Editing a minibinder against a CopC family protein

The binder covers a face of strands and neighboring loops, where nonpolar side chains lie among charged ones, on a copper resistance CopC family protein from Steroidobacteraceae. All structures and binding effects here are computed, and none is measured.

Target sequence: MSTRMLAALVMTFIATAAMAHSTLKSTVPPSDSVLSASPPEVVINFNEPARLVSVIVARAGAPERKLQFTPVAESTTFNVAAPALENGRNEIKWRALSKDGHPISGTIVIVVKPAAATPKSP

Starting binder, 68 residues: MSEEERELQEEFEKLIKEFMKLKPSKEAKKIAEGFVMMYFNPEYDLDFEEKEIVTEFFKEFVEEVANQ

A model of the two together, with the target as the first chain:
């Protein structure tokens, strides 16, 4: 049994954990938003320029649907117009390449809940 | 594989060959590996349109390296 194997395992674990969280700056709407209607657009902001490759909407029990965007070489901001989100929970999954050549991805959760003013009577 | 998808893959593979002929730096090779990974690794499961986007980005990158 080898002390070197334990040290290599620990270093690998730490390096893997550090890579996942530094690329996305923010989204509009923020993830986990609850909206009364589909937003007119979804904006994805990165901390550093990225090459956006794919944006899809996933919903439980439904096929994935592609969202349209303008693919530009290296931008920090991407605008996804007219996502036409359906009622309920929508997962917007994006995939990109960072400027350093790393594939990166993320998920934005948006819940559309119409008629929020409709009371639930006992 | 469709005829269109085969032709796109041939274009992407030609870009890889052109890139390597430029004798690129280690840094440029690492970026190119990202394009190759996204195109070919089944984990990403890109459809044809998404592969076209990756191919166009890679073409622009190869041209950028060629002009340095």
């Amino acid at each position: 049994m080898s002390t070197r194997m334990l040290a290599a395992l620990v270093m690998t674990f730490i390096a893997t954990a550090a890579m996942a969280h530094s690329t996305l700056k923010s989204t509009v709407p923020p993830s986990d938003s609850v909206l009364s209607a589909s937003p007119p657009e979804v904006v994805i902001n990165f901390n550093e320029p990225a090459r956006l490759v794919s944006v899809i909407v996933a919903r439980a029990g439904a096929p994935e649907r592609k969202l349209q965007f303008t693919p530009v070489a290296e931008s920090t901001t991407f605008n996804v117009a007219a996502p036409a989100l359906e009622n309920g929970r929508n997962e917007i999954k994006w995939r990109a390449l960072s400027k350093d050549g790393h594939p990166i991805s993320g998920t934005i959760v948006i819940v559309v809940k119409p008629a929020a003013a409709t009371p639930k009577s006992p | 594989m469709s005829e269109e998808e085969r032709e796109l893959q041939e274009e992407f593979e030609k870009l890889i060959k052109e890139f390597m002929k430029l004798k690129p730096s280690k840094e440029a090779k690492k970026i190119a590996e990202g394009f190759v990974m996204m195109y070919f690794n089944p984990e990403y499961d890109l459809d044809f349109e998404e592969k076209e986007i990756v191919t166009e980005f890679f073409k622009e990158f190869v041209e950028e390296v060629a002009n340095q």

At the start, the binder's second helix lies against the target's Leu97 and Pro103, and its third against the target's Arg51, Val53 and Pro71. Acidic binder residues pair with the target's Lys66 and Arg95. Each candidate carries one edit to the parent sequence, the best design so far, and is compared with it.

With tryptophan in place of the binder's Met38, is it predicted to hold on as well as before?

Result: No, far less well. Met38, in the second helix, rests on the target's Val53, Leu97 and Pro103, whereas the candidate has no reliable docking position. A rigid double ring may not fit where a flexible chain does.

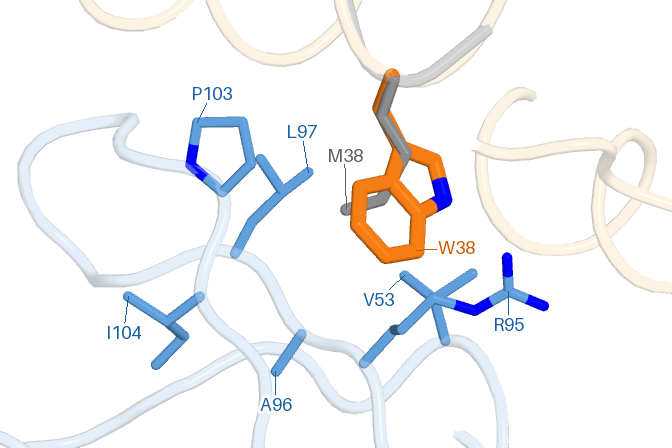
Tryptophan (orange) in place of Met38 (gray), laid onto the parent's pose, with target residues in blue, including Val53, Leu97 and Pro103. Dashes in these pictures mark polar contacts in a single prediction; a bond that most other predictions lack is treated as absent in the text.

Is binding expected to be more or less avid with phenylalanine in place of the binder's Met38?

Result: Less avid. The ring keeps methionine's three partners and adds the target's Arg95 and Ala96. Touching more does not ensure a better fit, and this site seems to prefer methionine's pliability.

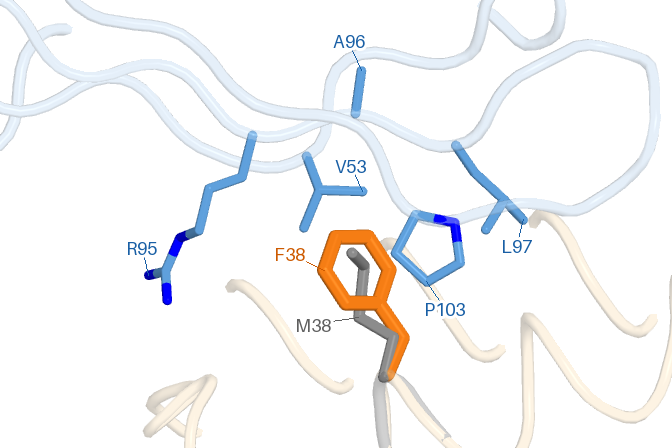
Phenylalanine in place of Met38, with the target's Val53, Arg95, Ala96, Leu97 and Pro103.

Does tryptophan in place of the binder's Glu60 make a stronger binder in the model?

Result: No, a much weaker one. Glu60, in the third helix, only grazes the target's Ala73, yet the candidate cannot be placed with confidence. Added bulk may be responsible, but that faint contact explains little.

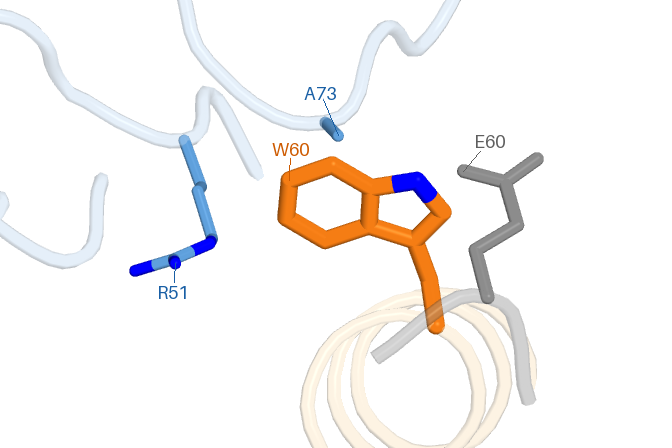
Tryptophan in place of Glu60, with the target's Arg51 and Ala73.

Is leucine in place of the binder's Ile53 predicted to compromise recognition?

Result: No, recognition is about the same. This third-helix position keeps the target's Pro71 and gains its Phe69, and the binder's Tyr44 now leans on the target's Arg95. However, the binder's Phe57 leaves the target's Val53 and Pro71, so gains and losses may cancel.

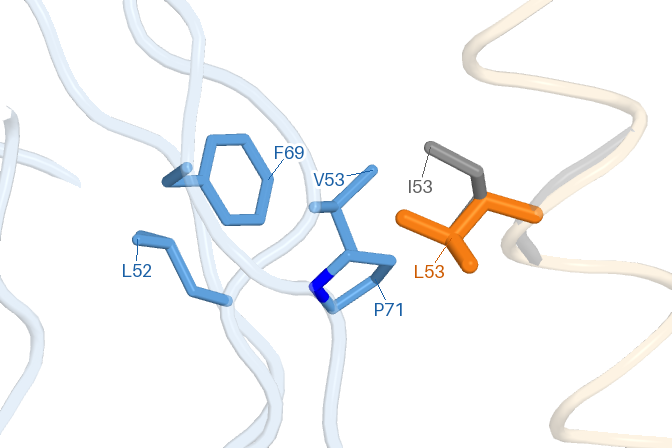
Leucine in place of Ile53, with the target's Leu52, Val53, Phe69 and Pro71.

Would tyrosine in place of the binder's Ile53 hurt its modelled grip?

Result: Yes, severely. Isoleucine sits against the target's Pro71, but no dependable arrangement emerges with tyrosine. Since leucine is tolerated, the long aromatic side chain is probably too large.

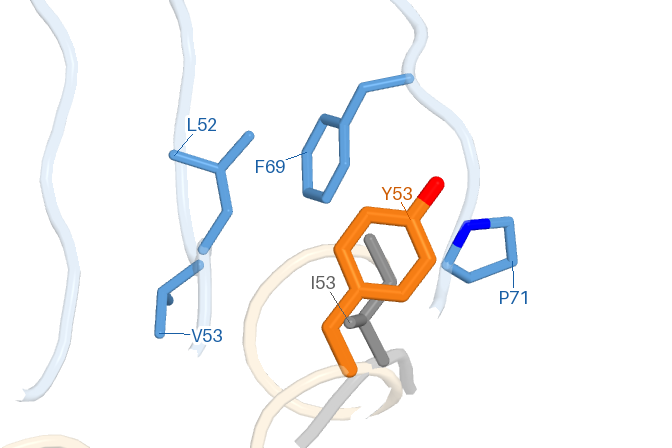
Tyrosine in place of Ile53, with the target's Leu52, Val53, Phe69 and Pro71.

With tryptophan in place of the binder's Phe57, is it expected to hold on just as well?

Result: No, far less well. Phe57, in the third helix, nestles among the target's Arg51, Val53, Pro71, Val72 and Ala73. The candidate's placement is uncertain, suggesting that these close surroundings leave no room for a second ring.

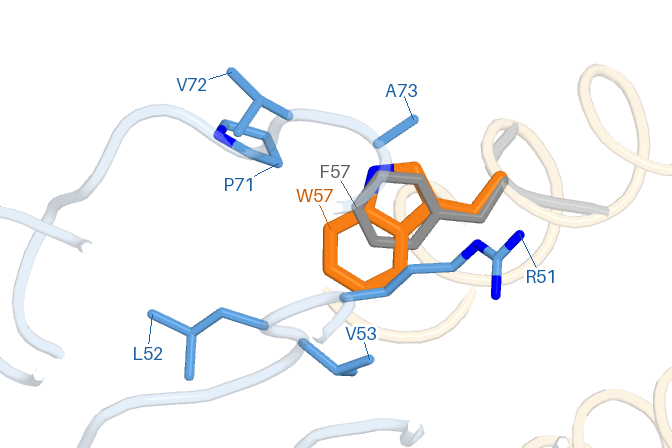
Tryptophan in place of Phe57, laid onto the parent's pose, with the target's Arg51, Val53, Pro71, Val72 and Ala73.

Is predicted binding more or less avid with threonine in place of the binder's Ile53?

Result: About equally avid. The binder shifts, and the smaller residue touches the target's Val53 instead of Pro71. The binder's Met38 and Leu46 reach the target's Arg95, while its Phe57 loses the target's Pro71 and Val72. A large nonpolar side chain appears unnecessary at position 53.

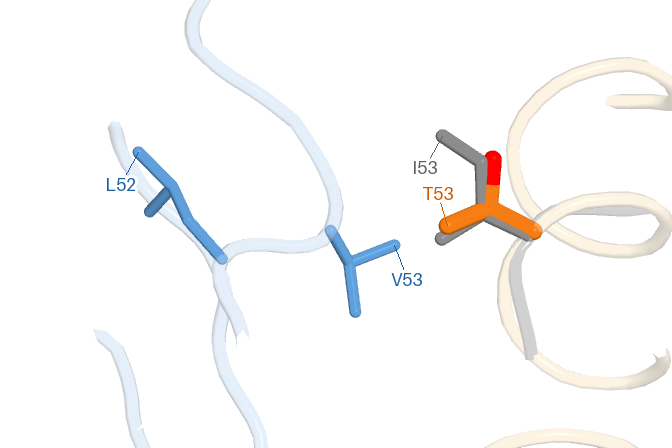
Threonine in place of Ile53, with the target's Leu52 and Val53.

Does arginine in place of the binder's Lys30 give a stronger predicted binder?

Result: No, it binds about as well. Lys30, in the second helix, brushes the target's Gly101 and His102. Arginine hydrogen bonds to the target's His102 and Asp100 backbone, but bonds at an exposed edge may merely replace bonds to water.

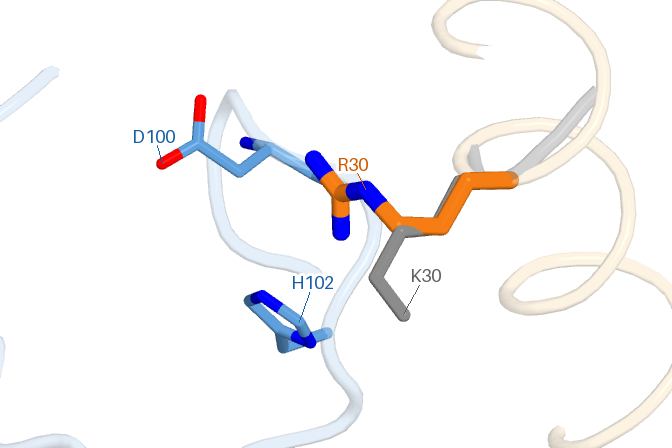
Arginine in place of Lys30, with the target's Asp100 and His102.

Does threonine in place of the binder's Ile31 compromise modelled recognition?

Result: No, recognition is essentially unaffected. Ile31, in the second helix, lies against the target's Asp100 and Gly101. Threonine gives up Gly101 but stays on Asp100 and hydrogen bonds to its backbone, plausibly an even trade.

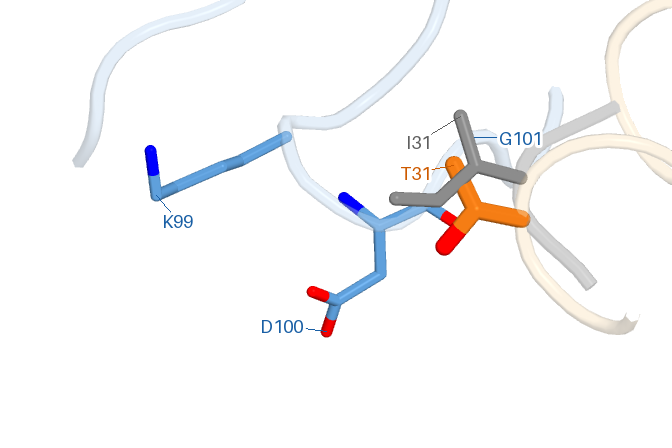
Threonine in place of Ile31, with the target's Lys99, Asp100 and Gly101.

Would leucine in place of the binder's Ile31 be expected to hurt its grip?

Result: Yes, it would weaken binding. Leucine also keeps the target's Asp100 and loses Gly101, but offers no compensating hydrogen bond. Isoleucine and threonine both branch next to the backbone, and that shape may matter too.

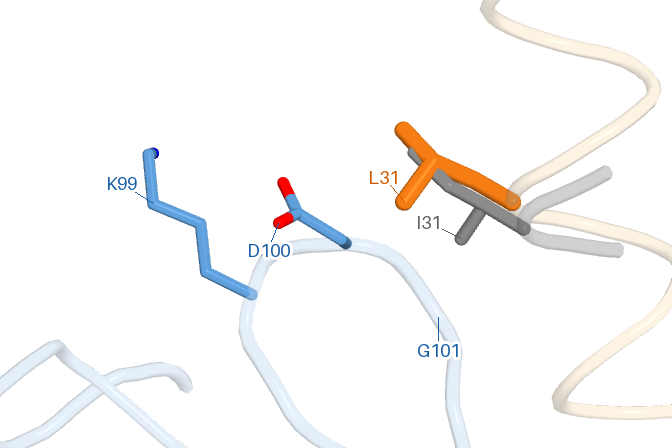
Leucine in place of Ile31, with the target's Lys99, Asp100 and Gly101.

With arginine in place of the binder's Glu50, does the modelled hold stay as good?

Result: No, it is far poorer. Glu50, in the third helix, hydrogen bonds to the target's Ser54, touches its Lys66 and forms a salt bridge with its Arg95. The candidate finds no convincing position, probably because a positive charge now faces two others.

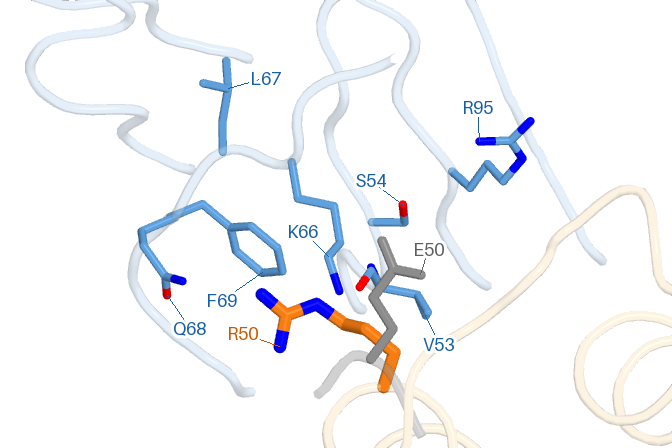
Arginine in place of Glu50, with target residues including Ser54, Lys66 and Arg95.

Is computed binding more or less avid with asparagine in place of the binder's Glu49?

Result: Much less avid. Glu49, also in the third helix, forms a salt bridge with the target's Lys66, which a shorter, neutral amide cannot do. No trustworthy complex emerges, so negative charge seems valuable here.

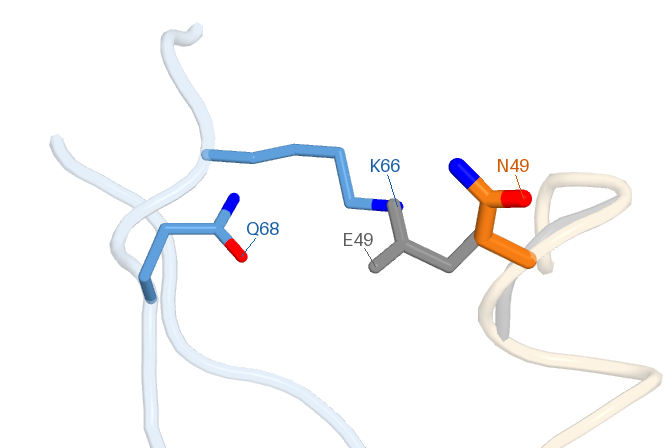
Asparagine in place of Glu49, laid onto the parent's pose, with the target's Lys66 and Gln68.

Does leucine in place of the binder's Phe35 make a stronger binder in the prediction?

Result: Yes, stronger. Phe35, in the second helix, touches the target's Arg51 and Leu97. Leucine keeps only Leu97, while the binder's Met38 gains the target's Ala96. A smaller nonpolar group may let the helix settle better. This candidate becomes the parent sequence.

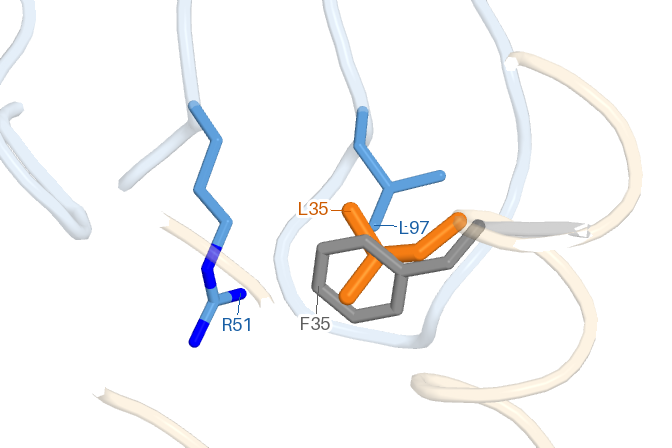
Leucine in place of Phe35, with the target's Arg51 and Leu97.

Is histidine in place of the binder's Phe57 expected to compromise recognition?

Result: No, recognition improves. Histidine retains the target's Arg51, Val72 and Ala73, loses Val53 and Pro71, and turns a packing contact with Leu52 into a hydrogen bond to its backbone. Nearby, the binder's Ile53 trades the target's Pro71 for Val53 and Phe69. A compact polar ring seems to suit this partly polar site, and the edit is carried forward.

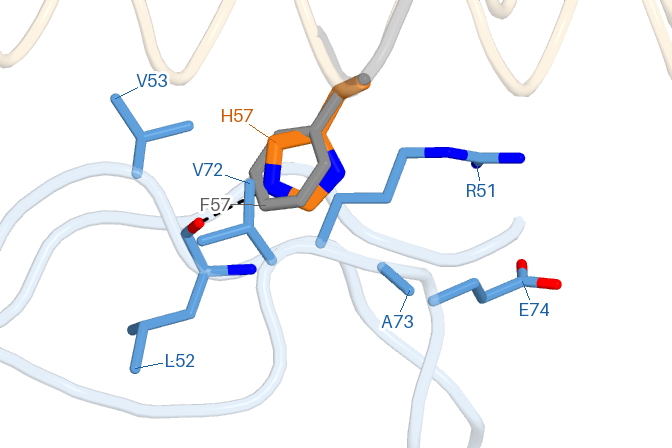
Histidine in place of Phe57, with target residues including Arg51, Leu52, Val72 and Ala73.

Would serine in place of the binder's Ile53 hurt the predicted grip?

Result: No, it would improve it. Isoleucine now touches the target's Val53, Phe69 and Val72, whereas serine meets only its Ser54, and the binder shifts. The binder's Leu35 gains the target's Val53, and its Met38 and Leu46 gain the target's Arg95. The binder's Asp47 and Glu49 lose their salt bridges to the target's Lys66, and its Glu50 loses the hydrogen bond to the target's Ser54.

Less bulk may allow better seating overall. Threonine brings no gain earlier, but on a different parent, so the two are not directly comparable. Serine joins the parent sequence.

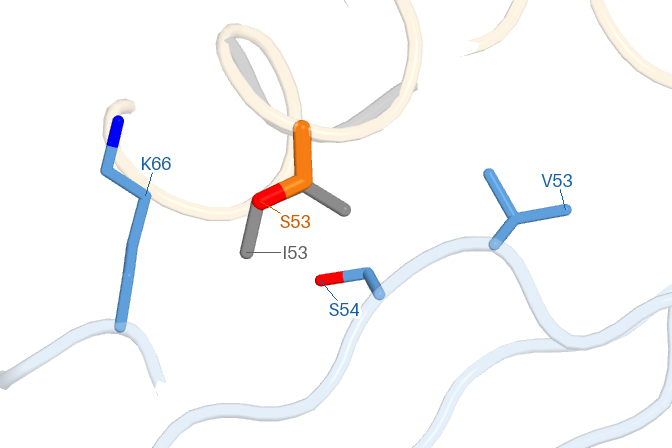
Serine in place of Ile53, with the target's Val53, Ser54 and Lys66.

With alanine in place of the binder's Glu60, is it predicted to hold on as well as before?

Result: Yes, about as well. Glu60 now just skims the target's Val72, and alanine makes no lasting contact. The earlier penalty from tryptophan therefore probably reflects bulk rather than lost charge. The parent sequence stays unchanged.

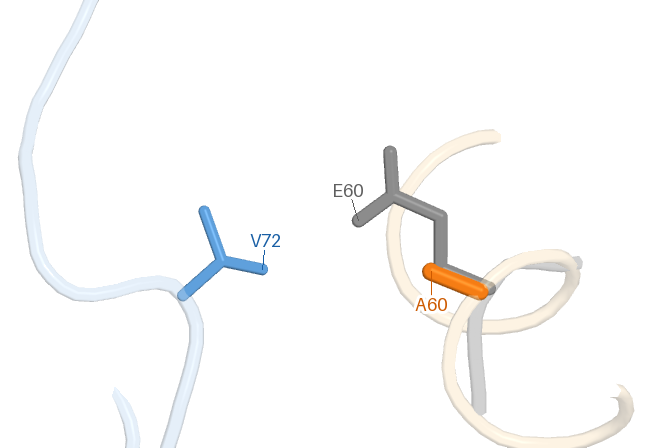
Alanine in place of Glu60, with the target's Val72.

The best design overall carries Leu35, Ser53 and His57. Its predicted binding is far better than the starting binder's, and its interface is modelled with confidence.

Final sequence: MSEEERELQEEFEKLIKEFMKLKPSKEAKKIAEGLVMMYFNPEYDLDFEEKESVTEHFKEFVEEVANQ

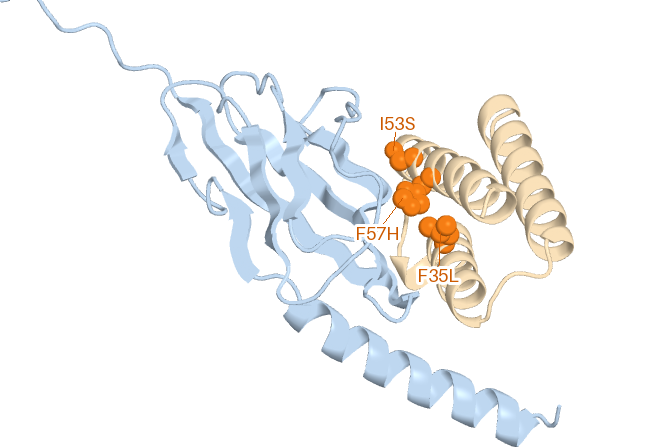
The final complex, with the target pale blue, the binder pale orange and the side chains that differ from the start as orange spheres.

What, then, does this target want? The predictions favor moderately sized nonpolar side chains over its Val53, Leu97 and Pro103, supplied by the binder's Leu35, Met37, Met38 and Val54. In the binder's loop, Tyr44 hydrogen bonds to the target's Arg95 through backbone, and Leu46 rests against the same residue. The models also favor a small side chain at binder position 53 and a compact polar ring at 57, which in the final complex hydrogen bonds to the target's Arg51.

Acidic binder residues suit the target's positive charges. In the final model, the binder's Glu50 pairs with the target's Arg95, Asp47 with Lys93, and Glu52 and Glu56 with Lys66. Glutamate is also favored over asparagine at binder position 49, although its original salt bridge is gone and it now lies near the target's like-charged Glu64.

The predictions argue against aromatic rings at binder position 38, tyrosine at 53, tryptophan at 57 or 60, leucine at 31 and arginine at 50. On this surface, they reward side chains that fit more than side chains that simply touch more residues.